# Mutating a nanobody against a Nicotiana SKP1-like protein

The target is a SKP1-like protein from Nicotiana: MAEAASSTTEKKFLTLKSSHGDEFELEESIAIQSVIIKNMVEDGCSSSVIPLSNVDTETLIKIIDYLKMHSSTSSNEEEIENFDKEFVSIGFKTIFKILEAANFLDINNLLEMCAEAVANRIKNKTPEAV

The starting nanobody, numbered sequentially along its chain: QVQLQESGGGLVQPGGSLRLSCIASGRTSSIYSMGWFRQVPGKERTFVSGITLLLDSTYYVNSVKGRFTISRDRAKNTVYLQMNSLKPEDTAVYYCAAELRGEDDKYWGQGTQVTVSS

The two are predicted to dock like this:
């Protein structure tokens, strides 16, 4: 019999640890939307806690929520668009914290969305003369 | 503004159970997320459990995983924390917190005391 699927199809989990020391379990398939985490997995660095010393608990929760929505195969395009609109409806400082964390974790879609949201907030506050 | 009112705290023996409730009123349609924090005298508030209202995803710190369950009633703007297998180290003032859209600061309840003691 030809050897097809050599891999074990078991769910793999990673543990992310916030700057406050709070730990959160996340499926590997969801977490690899971060290029940093994807590289760790591909290099065989797994099975331990991944400390995120610059990401506080509340920021990490929001990032995990984003990653779950954007990895879901059951969510349609409209659901994802509505989620993204609501996601950036939070406070300005909170968006900026998420932007910084997305940059650190190399989550490009999240980084771009947050950067656009920050720019829109600045544009609406103080229009500059050219 | 949002107002948060906790209830359900009390004195319980180790291994006992309590259920905390947090009722939100006011601008409740603006609430983005809700959660529970706890504070021991002389220390800062620490996260216990939270629920995101977009996905209803639940989160727990490791020390309470498997013992505490957060849930909510969307129609009543109420969040619950079911606390089982309580330990003396769970003794604290428990605060409900809400995050509103467009606002960086959280809204807090006044707190409810939980005391786990023989």

Every structure and binding effect described here is computed, not measured.

## Round 1: Y59R and D104I

The binder's Y59 rests on target I61, while its D104 hydrogen-bonds to the backbone of target F92, K93 and T94 and to T94's side chain. If I introduce Y59R and D104I, does predicted binding go down?

Yes, it drops sharply, so the starting design remains the running best. R59 gains a salt bridge with target D65, but I104 only touches K93. The lost hydrogen bonds probably matter, though neither mutation is tested alone.

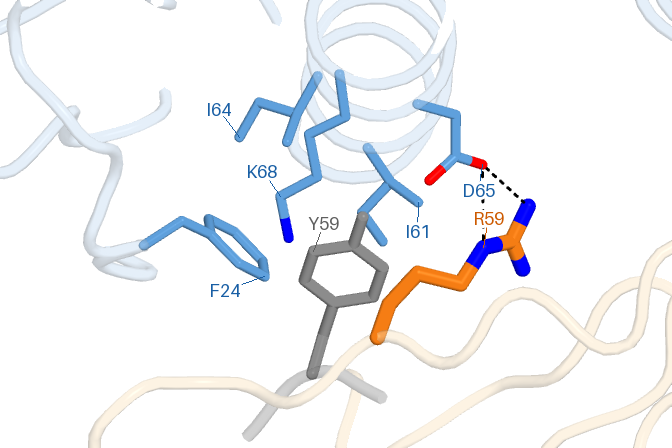
Y59R near target I61 and D65, with the old side chain gray, the new one orange and target residues blue. These views use one predicted model apiece and draw its polar contacts as dashes; the text goes by what most predictions agree on, which may be fewer bonds.

## Round 2: R101Y and K106L

In the binder's CDR3 loop, R101 forms a salt bridge with target E86, and K106 with target E58. What is the predicted effect of R101Y and K106L?

Negative, and both are discarded. Y101 still hydrogen-bonds to E86, whereas L106 makes no lasting contact. Leaving the acidic E58 without its lysine is a plausible cost.

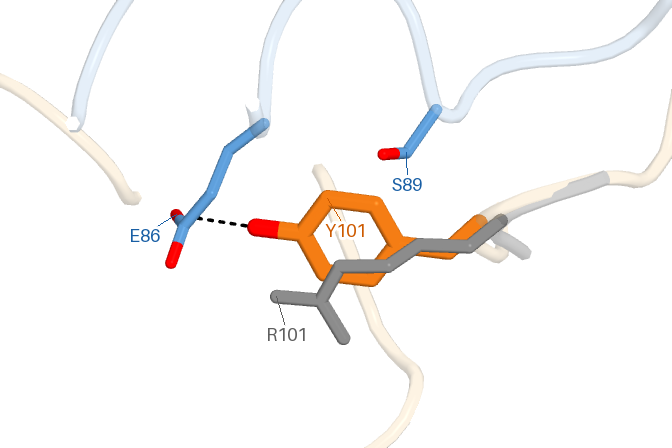
R101Y beside target E86 and S89.

## Round 3: L54V and D104L

The binder's L54 leans on target E86, and its D104 grips the target's F92–T94 backbone. Is modelled binding preserved, improved or reduced following L54V and D104L?

Reduced, so neither stays. V54 touches target F83 as well as E86, but L104 merely grazes G91–K93. Leucine's side chain cannot accept hydrogen bonds, which may explain the decline.

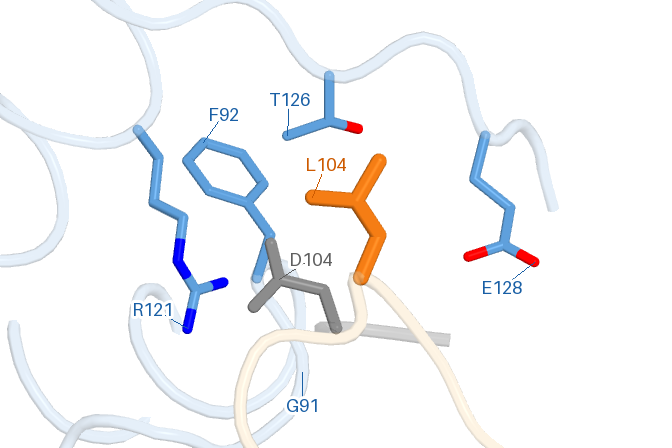
D104L near target G91 and F92, with the old binder laid onto the new pose.

## Round 4: S57T and R101T

The binder's S57 brushes target D65, and its R101 pairs with target E86 and touches S89. Does predicted binding fall with S57T and R101T?

Yes, it falls, and the running best stands. T57 skims target D65 and K68, while T101 keeps only S89. The lost salt bridge or the added branch at 57 could contribute, but the contacts do not settle it.

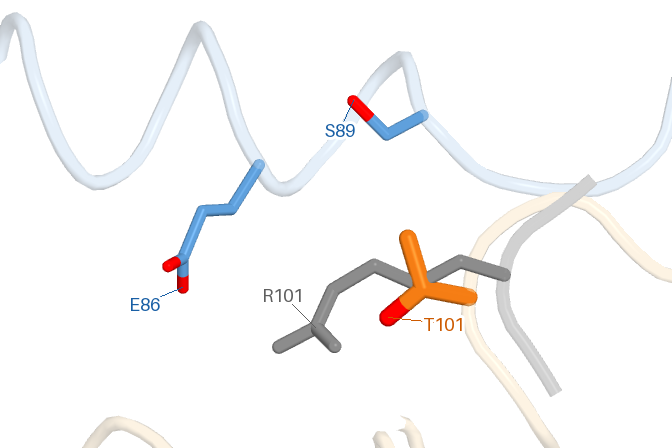
R101T beside target E86 and S89.

## Round 5: E99Y and R101S

The binder's E99 and R101 form salt bridges with target K62 and E86, respectively. What is the computed effect of E99Y and R101S?

Neutral, and the pair is not kept. Both bridges vanish, but Y99 rests against and hydrogen-bonds to target E58, and S101 bonds to the backbone of target S89. These new contacts may offset the losses.

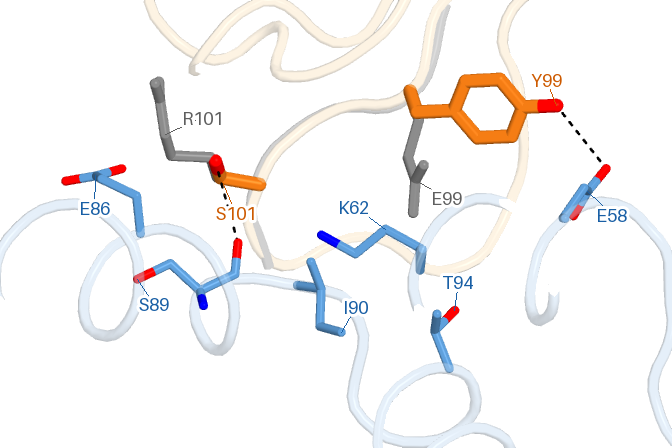
E99Y and R101S among target E58, K62, E86 and S89.

## Round 6: G102Y and E103D

The binder's G102 shares a backbone hydrogen bond with target S89, and its E103 hardly reaches target I90 and G91. Do G102Y and E103D preserve, improve or reduce predicted binding?

They improve it, and both enter the running best. Y102 keeps the backbone bond and lies against target S89 and R121, while D103 stays peripheral. The ring, adding surface that glycine lacks, is the likelier contributor.

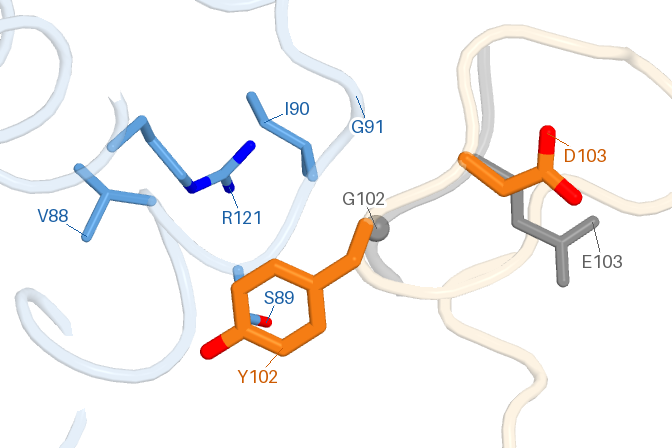
G102Y and E103D near target S89, I90, G91 and R121.

## Round 7: E99D and Y102K

The binder's E99 pairs with target K62, and its Y102 covers target S89 and R121. If I introduce E99D and Y102K, is binding expected to weaken?

Yes, so both are dropped. D99 retains the bridge but sits near the target's similarly charged E58. K102 holds S89 and loses R121, which is also positive. Repulsion at either site could be responsible.

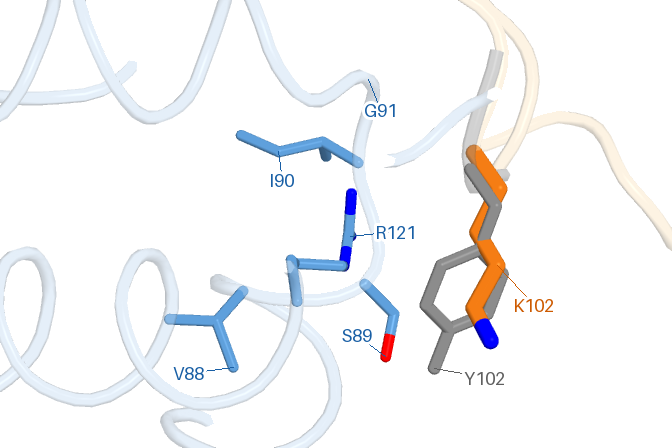
Y102K near target S89 and R121.

## Round 8: R101D and D104Q

The binder's R101 bridges to target E86, and its D104 hydrogen-bonds along target F92–T94. What effect are R101D and D104Q predicted to have?

A strongly negative one, leaving the running best unchanged. D101 puts a negative charge beside E86, and binder E99 now sits near target E58. Q104 touches target G91 and F92 without the hydrogen bonds. Repulsion and lost anchoring probably add up.

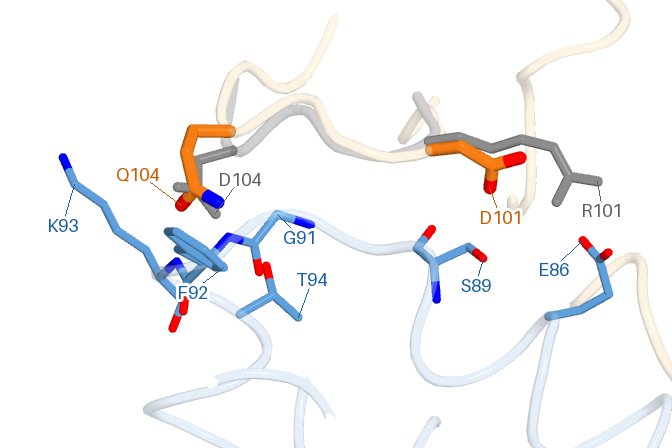
R101D and D104Q with target E86 and G91–T94.

## Round 9: L54A and D103L

The binder's L54 contacts target F83 and E86, while its D103 grazes target I90 and G91. Is computed binding preserved, improved or reduced after L54A and D103L?

Roughly preserved, and neither is adopted. A54 keeps only E86, and L103 remains marginal. Other CDR2 contacts disappear, perhaps balanced as the binder's framework residues V61 and N62 settle against target F24.

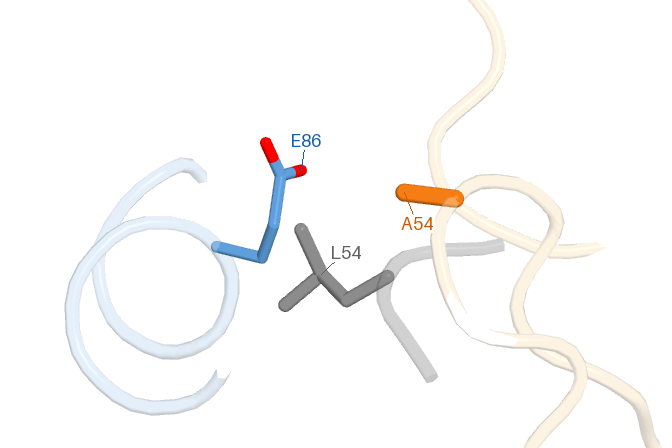
L54A beside target E86, with the old binder laid onto the new pose.

## Round 10: L54W and D103S

Again, binder L54 sits on target F83 and E86, with binder D103 skirting I90 and G91. Do L54W and D103S lower predicted binding?

No, it holds about steady, and the running best stays. W54 meets the same residues as leucine, and S103 contributes little contact. Both positions seem tolerant of very different side chains.

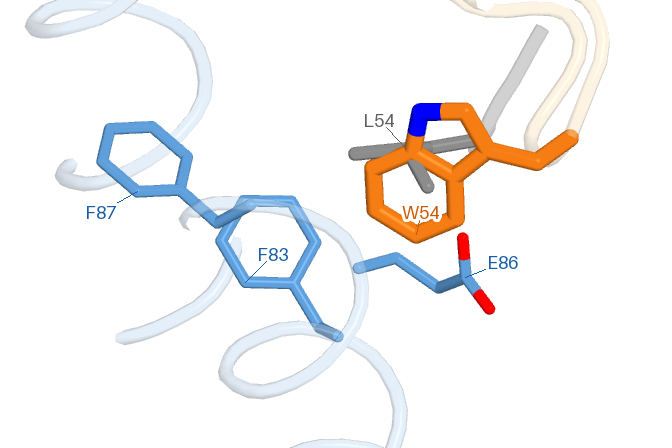
L54W near target F83, E86 and F87.

## Round 11: Y32F and Y59V

The binder's Y32, in CDR1, touches target I90. Its Y59, in CDR2, lies on the target helix at I61, I64 and D65, hydrogen-bonding to D65. What is the modelled effect of Y32F and Y59V?

Positive, and both are carried forward. F32 touches target E86 and I90, and V59 nestles against F24 and I61. Binder N62 gains contact with target F24 and E25, though binder F37, L54 and L55 lose contacts. A compact valine may suit this hydrophobic patch and let the framework approach, but its share cannot be separated from F32's.

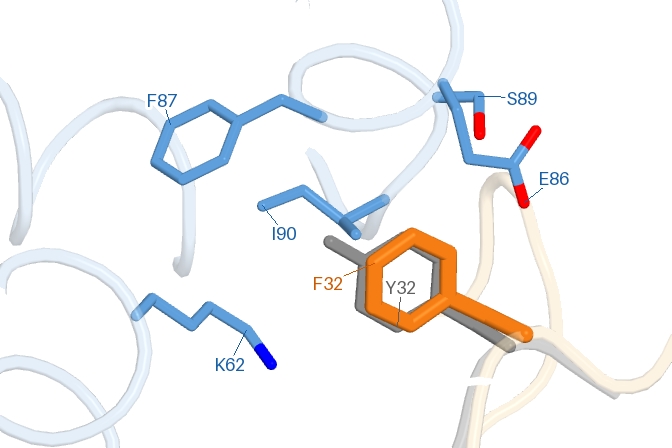
Y32F near target E86, F87 and I90.

## Round 12: L55V and Y102P

The binder's L55 touches target F83, and its Y102 bonds to target S89's backbone while resting on R121. Is predicted binding preserved, improved or reduced with L55V and Y102P?

Greatly reduced, so both are rejected. V55 keeps F83 and adds target M69. P102 loses S89 and R121, bonding to target G91's backbone instead. Proline, rigid and lacking a backbone NH, probably disrupts the pairing of the two loops.

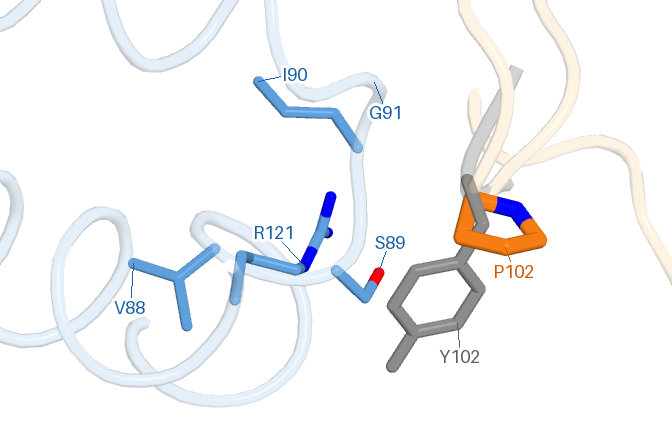
Y102P near target S89, G91 and R121.

## Round 13: T58L and R101Y

The binder's T58 just reaches target K68, and its R101 pairs with target E86. If I introduce T58L and R101Y, does computed binding go down?

No, it stays about level, and neither is retained. L58 has no stable contact, while Y101 hydrogen-bonds to E86 and lies against it and S89. Tyrosine apparently can stand in for arginine, which points toward K106L as round 2's liability, although the backgrounds differ.

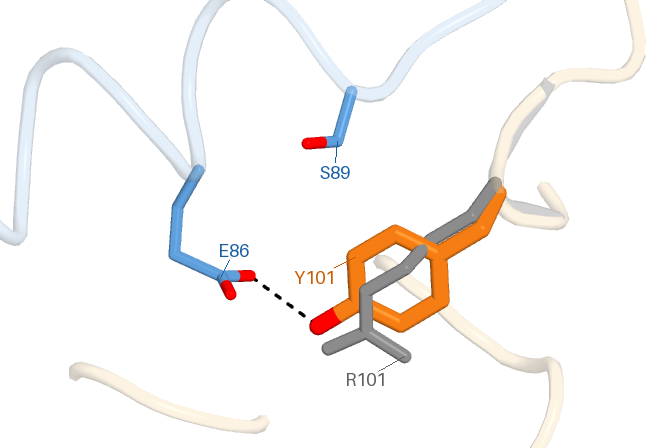
R101Y with target E86 and S89.

## Round 14: S33D and L100F

Neither S33 nor L100 of the binder touches the target consistently. What is the expected effect of S33D and L100F on binding?

Negative, so the running best remains. D33 gains a salt bridge with target K62, and F100 brushes G91. Binder T52 and L54 add contacts, but F47 and N62 lose target F24, and N62 its backbone bond to E23. The loosened framework may outweigh the gains.

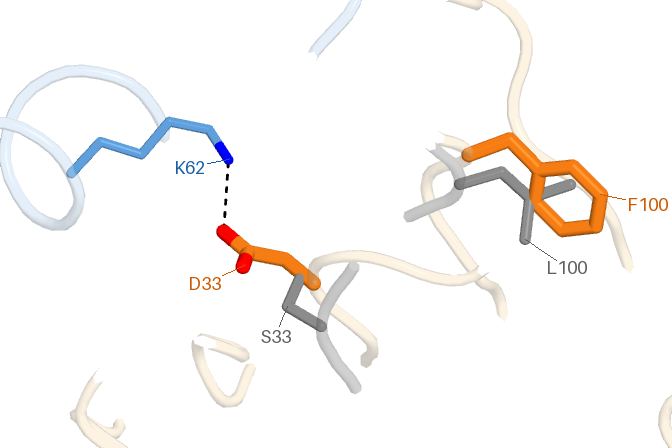
S33D and L100F with target K62.

## Round 15: L55F and Y102F

The binder's L55 meets target F83, and its Y102 meets target S89 and R121. Do L55F and Y102F leave predicted binding preserved, improved or reduced?

Improved, and both are kept. F55 spreads across target M69, N82 and F83, while F102 keeps tyrosine's contacts without the hydroxyl. Broader packing at 55 is the likelier cause, though it is not tested alone.

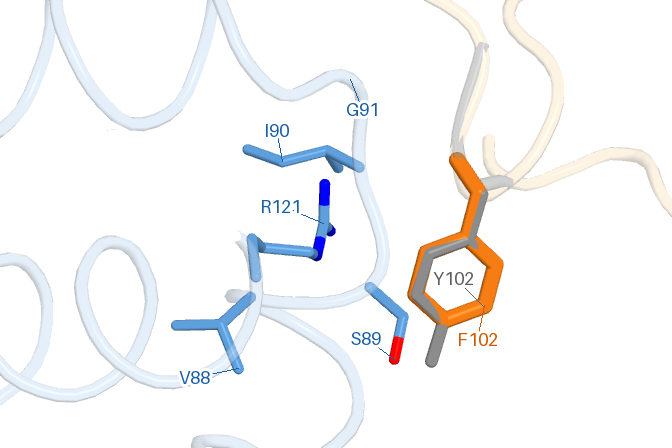
Y102F near target S89 and R121.

## Which design ranks highest?

The round 15 design, carrying Y32F, L55F, Y59V, G102F and E103D, is predicted to bind far better than the start, with a confidently modelled interface.

Its sequence: QVQLQESGGGLVQPGGSLRLSCIASGRTSSIFSMGWFRQVPGKERTFVSGITLLFDSTVYVNSVKGRFTISRDRAKNTVYLQMNSLKPEDTAVYYCAAELRFDDDKYWGQGTQVTVSS

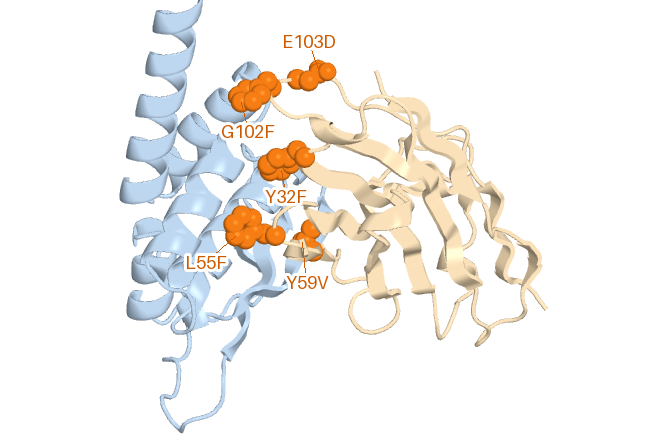
The final complex, with the target pale blue, the binder pale orange and side chains that differ from the start as orange spheres.

## What does this target want from a binder?

The predictions favor a CDR3 fastened to target S89–T94, with aspartate at binder 104 for hydrogen bonds and an aromatic ring at 102 against target S89 and R121. Complementary charges surround it: binder K106 with target E58, E99 with K62, and R101 with E86, although hydrogen-bonding substitutes at 99 and 101 are sometimes tolerated.

They also favor hydrophobic packing: binder F55 on target M69 and F83, F32 on I90, and V59 and F47 on F24 and I61, with binder N62 bonded to the neighboring target strand. Binder positions 54 and 103 appear permissive.

Because the mutations come in pairs, individual lessons are inferences. Still, the predictions argue against replacing binder D104 or K106, placing proline or lysine at 102, facing target E86 with an acid, or gaining a salt bridge at the expense of framework contacts.